Shaping a nanobody against a PqqD family protein

The target is a PqqD family protein from Rhodospirillales, possibly a single domain of it. The binder is a 115-residue nanobody.

Target sequence: MPLKQSYTRRQGITEREIDDVIFLVNPDTDALYHLNPVGAALWRLLKDRTNGKEAADLICKAFPDADPTTVKTDIVKLMAEFFDHQLITIAEE

Starting nanobody: QVQLQESGGGLVQPGGSLRLSCAASGSSISTYTMGWYRQPPGKQREWVATIFPSGLRIYADSVKGRFAISRDNAKNTVYLQMNDLKPEDTAVYYCNAEKDLKASWGQGTQVTVSS

Backbone model:
């Protein structure tokens, strides 16, 4: 997944909060996807167009004790998971 | 897929310590994001701690400095060390394993902090 490829939320994906745990719902499949706190943070950033570099930089600020290289790797993997599950789409210019 | 079994809960006095274990089977946890959640009596389940495959660890503000999450991939087990326990830590504690945004949950273990 290219680090500078921009993405945004796919239209129609909804959020559900059950017991203070956030899930995403894909309306086409009714599939539920669990978000841990990093996933929830990334999902919030994807409300606007963003890429892996921008998202990792912002999330590193939220976890200042974490190794930035590790955070970048984890964010790129998470964006790929979001894309593979059709939760996000490529943002065109 | 992965199956999770918590243990180590019990009754403890305020200021005490407990170590929870979460034994996994069916798959290696080395590529899973592992976590602990808890459900206090009469309240919604809340996040406690997460450890990523990368080794990154994050904690809820209410437990920072008192709880420590760790994993032992060789034993396929995740731990939650809980120190300086308070009555508000009373809850059923659930282990969680996540891969590809799909979660597996254990059945929970009761922790009661009371005089």
């Amino acid at each position: 997944m290219p680090l500078k490829q921009s993405y945004t939320r796919r239209q129609g994906i909804t959020e559900r909060e059950i017991d203070d745990v956030i899930f995403l719902v894909n309306p086409d499949t009714d599939a539920l996807y669990h978000l841990n706190p990093v996933g929830a943070a990334l999902w919030r950033l994807l409300k606007d167009r963003t890429n892996g570099k921008e998202a990792a930089d912002l999330i590193c600020k939220a976890f200042p004790d974490a190794d930035p290289t590790t955070v970048k790797t984890d964010i790129v993997k998470l964006m790929a998971e979001f894309f593979d599950h059709q939760l996000i789409t490529i943002a065109e210019e | 897929q992965v199956q999770l079994q918590e243990s180590g809960g019990g009754l403890v006095q305020p200021g005490g310590s407990l170590r929870l274990s979460c034994a996994a089977s069916g798959s290696s946890i080395s590529t899973y994001t592992m976590g602990w959640y808890r459900q206090p009596p009469g309240k919604q389940r809340e996040w406690v701690a997460t450890i990523f495959p990368s080794g990154l660890r994050i904690y809820a503000d209410s437990v920072k400095g008192r709880f420590a999450i760790s994993r032992d991939n060789a034993k396929n087990t995740v731990y939650l060390q809980m120190n300086d326990l308070k009555p508000e830590d009373t809850a059923v504690y659930y282990c969680n394993a996540e891969k590809d945004l799909k979660a597996s949950w254990g059945q929970g273990t009761q922790v009661t902090v009371s005089s």

Residues are numbered sequentially along each chain, not by an antibody scheme. The site on the target includes strand residues V21 and L32 to L35, loop residues such as D19, D20, N36 and F63, and helical residues such as V38, T70, D74, E81, F82 and H85. All structures and binding effects here are inferred by computation, and none has been observed experimentally.

Every change is made to the nanobody, and each variant is built on and compared with the running best, initially the starting design.

1. What does A103M do in CDR3? The variant is more likely to bind, by the model, and becomes the running best. Alanine touched only the target's H34, whereas methionine also reaches V21 and N36 and makes a backbone hydrogen bond to H34. Its long, flexible side chain probably fills space that alanine left empty, outweighing some contacts lost elsewhere.

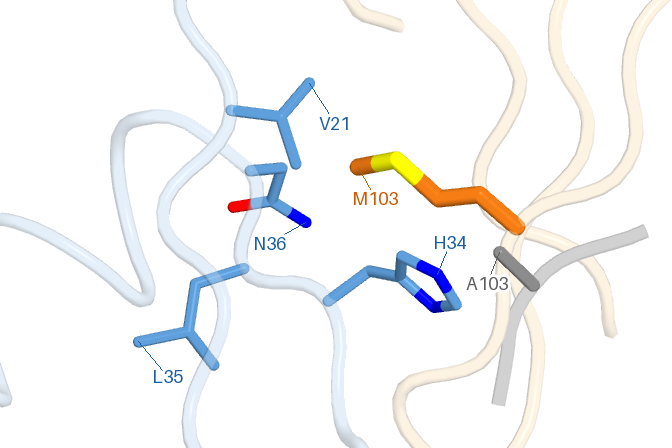
A103M beside target V21, H34, L35 and N36, with the old side chain gray, the new one orange and target residues blue. Throughout, dashed lines are the polar contacts of just the one model drawn; a bond that most other predictions lack is treated as absent in the text.

2. How about I58V in CDR2 with D100S in CDR3? By the model, binding is more likely, and both are carried forward. Valine keeps isoleucine's contact with the target's F63 and adds V38. Serine, like aspartate, only grazes target Y33, E81 and H85, but it removes a negative charge near E81. Either change could be responsible.

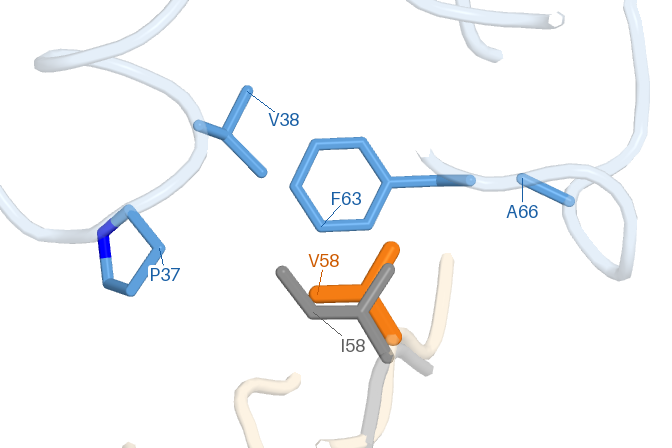
I58V with target P37, V38, F63 and A66.

3. What follows from F52K and V58I, both in CDR2? The model finds this variant far less likely to bind and cannot place it reliably. F52 rested against the target's V38, a nonpolar partner ill suited to charged lysine. Since the starting design accommodated I58, lysine is the likelier culprit, though it is not tested alone.

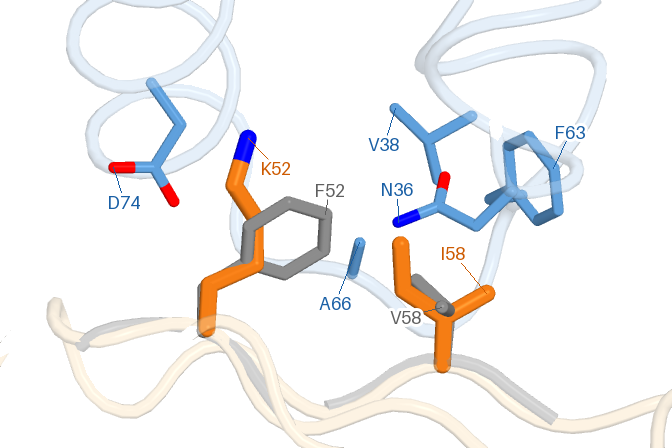
V58I and F52K laid onto the earlier pose, with target N36, V38, F63, A66 and D74.

4. What happens with T50S in CDR2 and S100T? Binding is far less likely, by the model. Position 50 loses its faint touch on the target's N36, and position 100 stays peripheral. The binder's E98 loses its hydrogen bond to N36 and sits near the like-charged target E81, which may contribute to the drop.

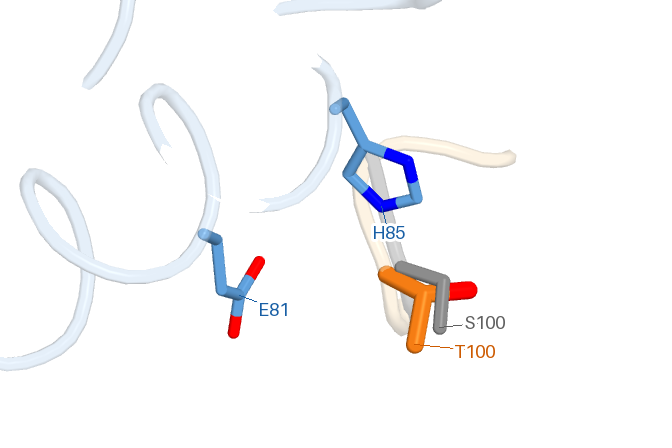
S100T with target E81 and H85.

5. How do L56Y in CDR2 and S100Q fare? The pair is far less likely to bind, by the model. Leucine lay against target A66, T70 and V71; tyrosine gives up T70 and hydrogen-bonds to the backbone of F63. Glutamine meets target E81 and bonds to H85, while the binder's L101 loses H85. New hydrogen bonds evidently do not guarantee a gain.

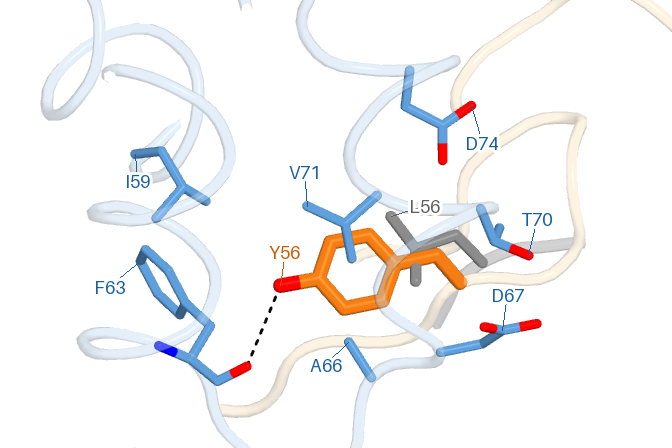
L56Y with target I59, F63, A66, D67, T70, V71 and D74.

6. And S100I with L101N, in CDR3? The model rates binding far less likely and settles on no dependable pose. L101 had nestled among target Y33, E81, F82 and H85, pairing its backbone with that of H34. Polar asparagine plausibly suits this largely aromatic patch poorly, although isoleucine may share the blame.

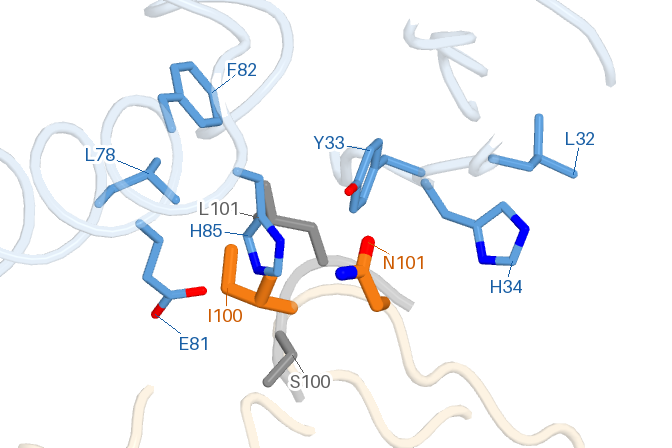
L101N and S100I laid onto the earlier pose, with target L32, Y33, H34, L78, E81, F82 and H85.

7. What comes of S54G and L56T in CDR2? This variant is more likely to bind, by the model, and takes over as the running best. Glycine bonds to the target's D74 through its backbone, replacing serine's bond. Where leucine offered only packing, threonine hydrogen-bonds to target T70 and D74 and to the backbone of T70 and V71. The binder's F52 also gains D74. Together, the smaller residues seem to let the loop settle against this helix.

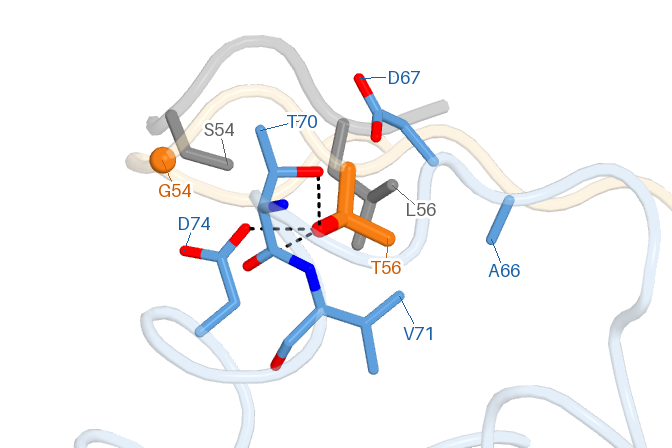
L56T and S54G with target A66, D67, T70, V71 and D74.

8. Where do F52Q and S100E lead? They make binding far less likely, by the model. Glutamine keeps the target's D74 but loses V38, and framework contacts with target D19, D20 and V21 are lost too. Glutamate gains a backbone bond to H85 but brings an acid near the target's E81. Both lost packing and repulsion are plausible causes.

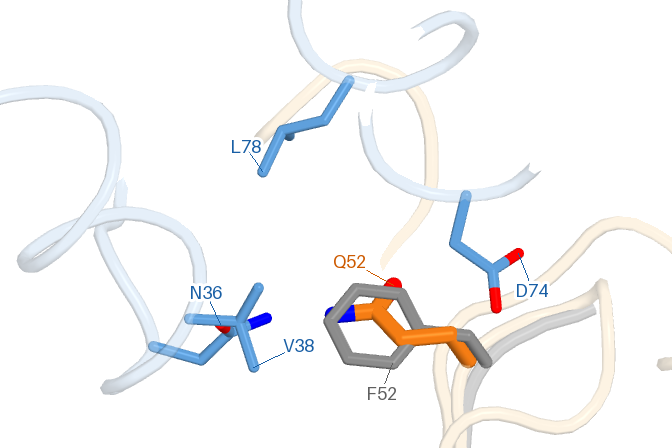
F52Q with target N36, V38, D74 and L78.

9. What does L101D do alone? By the model, the variant is far less likely to bind, and its placement is uncertain. Aspartate would put a negative charge where leucine lay against the target's F82 and acidic E81, probably costing both nonpolar contact and electrostatic fit.

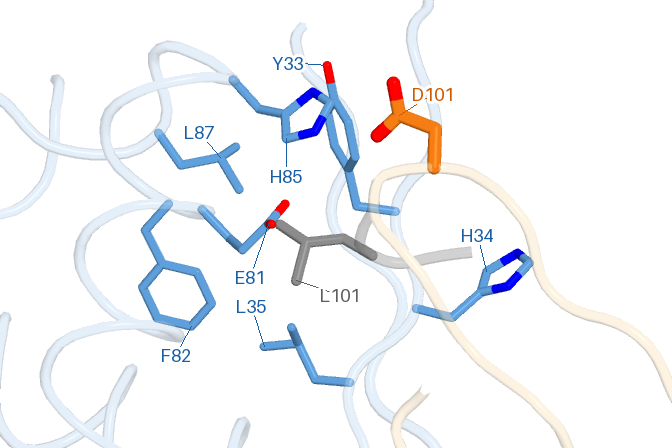
L101D laid onto the earlier pose, with target Y33, H34, L35, E81, F82, H85 and L87.

10. What about T33N in CDR1? The model judges it less likely to bind. Both side chains merely brush the target's N36. The binder's E98 stops packing against N36, while its W105 picks up target V21. These shifts do not clearly explain the result.

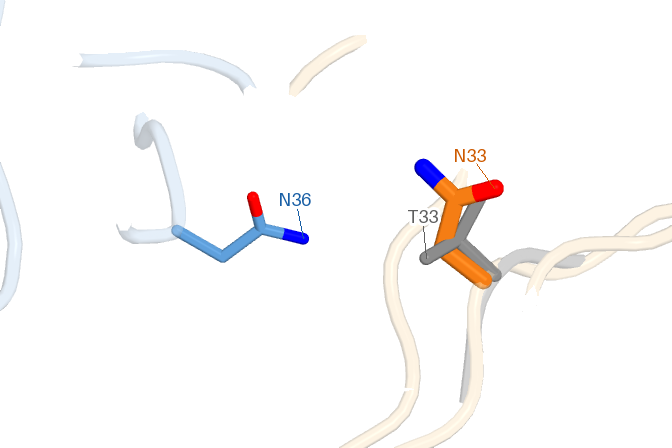
T33N with target N36.

11. How does the design respond to F52L and S100L? It becomes far less likely to bind, by the model. L52 still touches target V38 and D74, and L100 stays marginal. Elsewhere, binder W47, E98 and L101 lose packing against target D20, N36 and E81, respectively. Leucine may not substitute for a broad ring, but neither change is isolated.

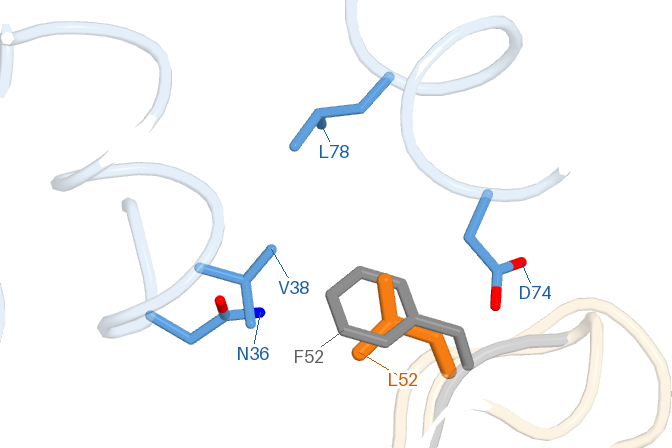
F52L with target N36, V38, D74 and L78.

12. What is the effect of G54D? Binding is far less likely, by the model, with no trustworthy pose. Glycine's backbone bonded to the target's D74. An aspartate here would probably repel that acid and might also restrict the loop's shape.

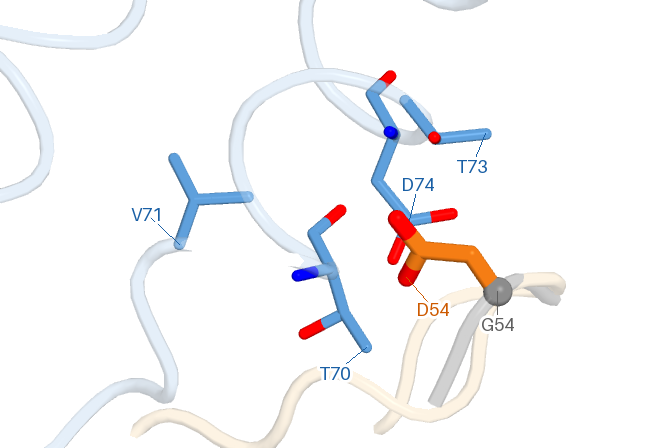
G54D laid onto the earlier pose, with target T70, V71, T73 and D74.

13. What do T50A and M103D bring? The model makes this variant far less likely to bind and finds no convincing arrangement. T50 only skimmed the target's N36, but M103 lay across V21, H34, L35 and N36. A short, charged aspartate seems a poor replacement, though the alanine could matter too.

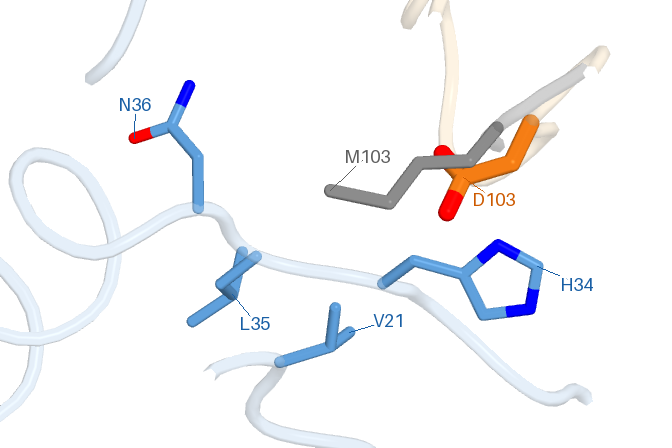
M103D laid onto the earlier pose, with target V21, H34, L35 and N36.

14. How does T56D turn out? It is far less likely to bind, by the model, and cannot be positioned with confidence. Threonine bonded to target T70, V71 and D74. Aspartate lacks its hydrogen-donating hydroxyl and would set one negative charge against another at D74, a likely reason for the loss.

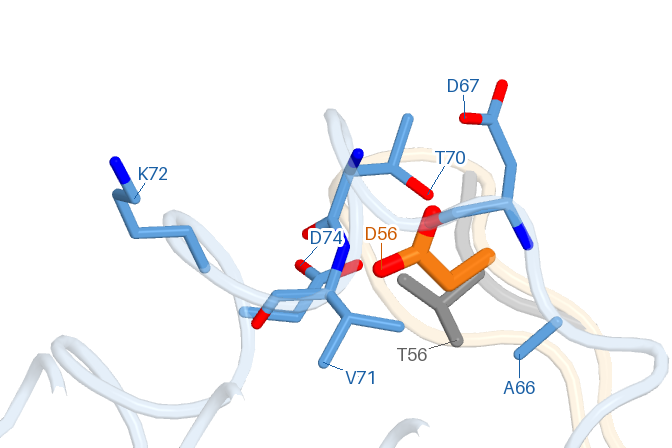
T56D laid onto the earlier pose, with target A66, D67, T70, V71, K72 and D74.

15. What happens when F52Y joins S100G? By the model, binding becomes far less likely. Tyrosine keeps target V38 and D74 and adds a hydrogen bond to N36, while glycine remains at the fringe. Framework contacts with target D19, D20 and V21 are lost, suggesting that the hydroxyl or a looser CDR3 shifts the whole binder.

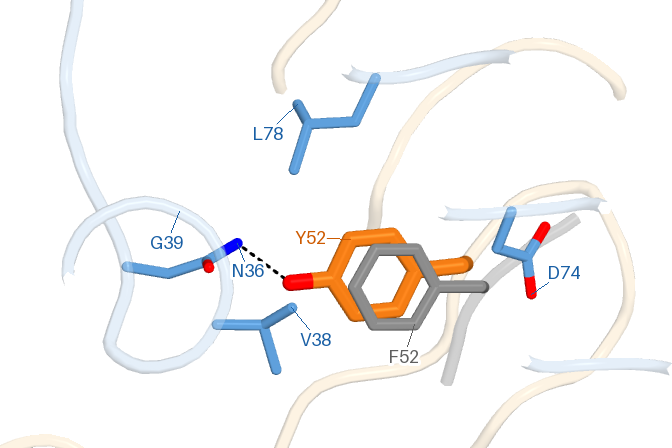
F52Y with target N36, V38, G39, D74 and L78.

16. And E98Q with L101S, in CDR3? The combination is far less likely to bind, by the model. Glutamine trades glutamate's bond to the target's N36 for bonds to H34. Serine loses leucine's packing and backbone pairing with H34, and the framework again sheds contacts. Serine is probably too small and polar here, though glutamine's share is unknown.

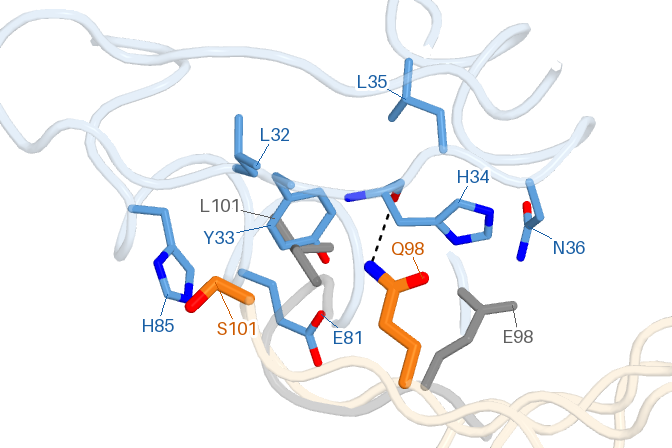
L101S and E98Q with target L32, Y33, H34, L35, N36, E81 and H85.

17. What does L101V do? The model finds it less likely to bind. Valine only grazes target A31, L32 and H85, and both it and the binder's M103 lack the earlier backbone bonds to H34. Being nonpolar seems insufficient without leucine's reach.

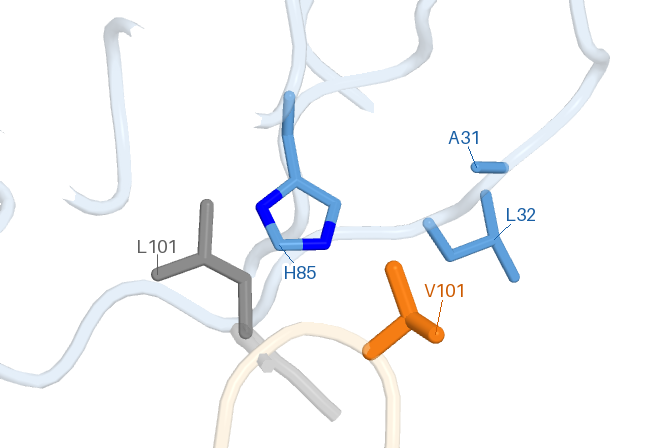
L101V, with the old binder laid onto the new pose, beside target A31, L32 and H85.

18. How do S100L and K102R fare in CDR3? Binding is less likely, by the model. Leucine gains packing and a backbone bond at the target's H85, but arginine loses lysine's bond to the backbone of target L32 and finds no stable partner. The binder's M103 also loses its bond to H34, so the loop may sit less well along the strand.

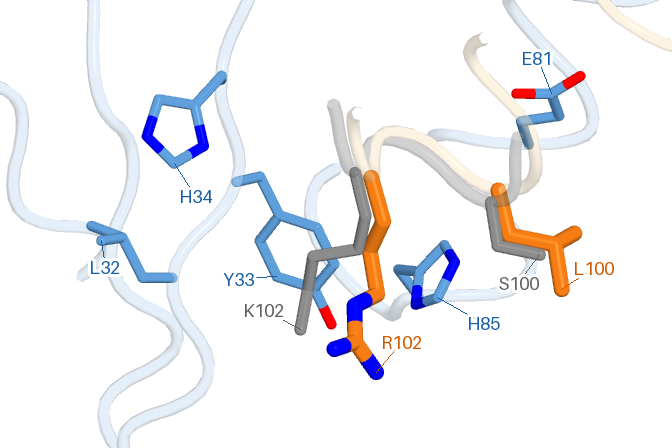
S100L and K102R with target L32, Y33, H34, E81 and H85.

19. What about S100H? By the model, it is about as likely to bind, and the running best keeps serine. Both residues only skim target Y33, E81 and H85, suggesting that this position has some room to vary.

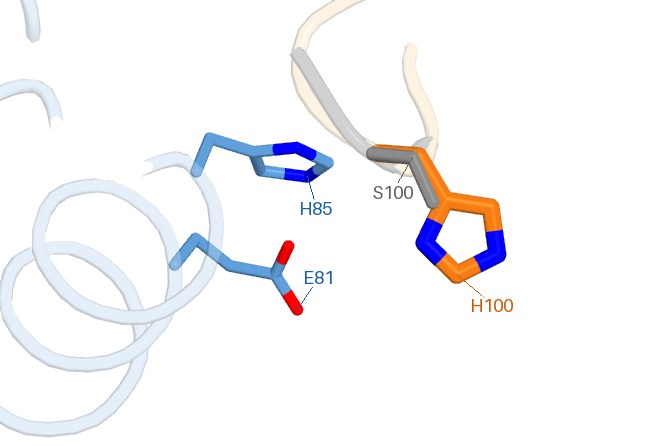
S100H with target E81 and H85.

The overall best is variant 7, carrying S54G, L56T, I58V, D100S and A103M. By the model, it is far more likely to bind than the starting design, and its interface is predicted with confidence.

Final nanobody: QVQLQESGGGLVQPGGSLRLSCAASGSSISTYTMGWYRQPPGKQREWVATIFPGGTRVYADSVKGRFAISRDNAKNTVYLQMNDLKPEDTAVYYCNAEKSLKMSWGQGTQVTVSS

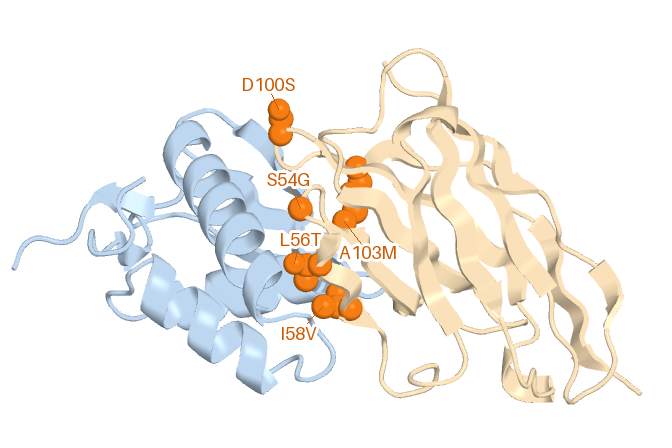
The final complex, with the target pale blue, the binder pale orange and side chains that differ from the start as orange spheres.

What does this target want? In CDR3, the predictions favor leucine at 101 against target Y33, E81, F82 and H85, and a long nonpolar methionine at 103 across V21 and H34 to N36. Both make backbone bonds to H34. Binder E98 and K102 add bonds to target N36 and L32, while position 100 accepts serine or histidine.

In CDR2, the predictions favor glycine at 54 together with threonine at 56 against the target's helix at T70 to D74. They also keep phenylalanine at 52 against V38 and D74, though it is never changed alone, and valine at 58 against V38 and F63. Framework Y37, R45 and W47 cover target D19 to V21.

The predictions argue against acids at binder positions 54, 56 and 101, which face target D74 or E81, and against shortening the side chain at 101. They also disfavor variants that gain a local hydrogen bond while losing the framework's contacts or CDR3's hold on the target strand.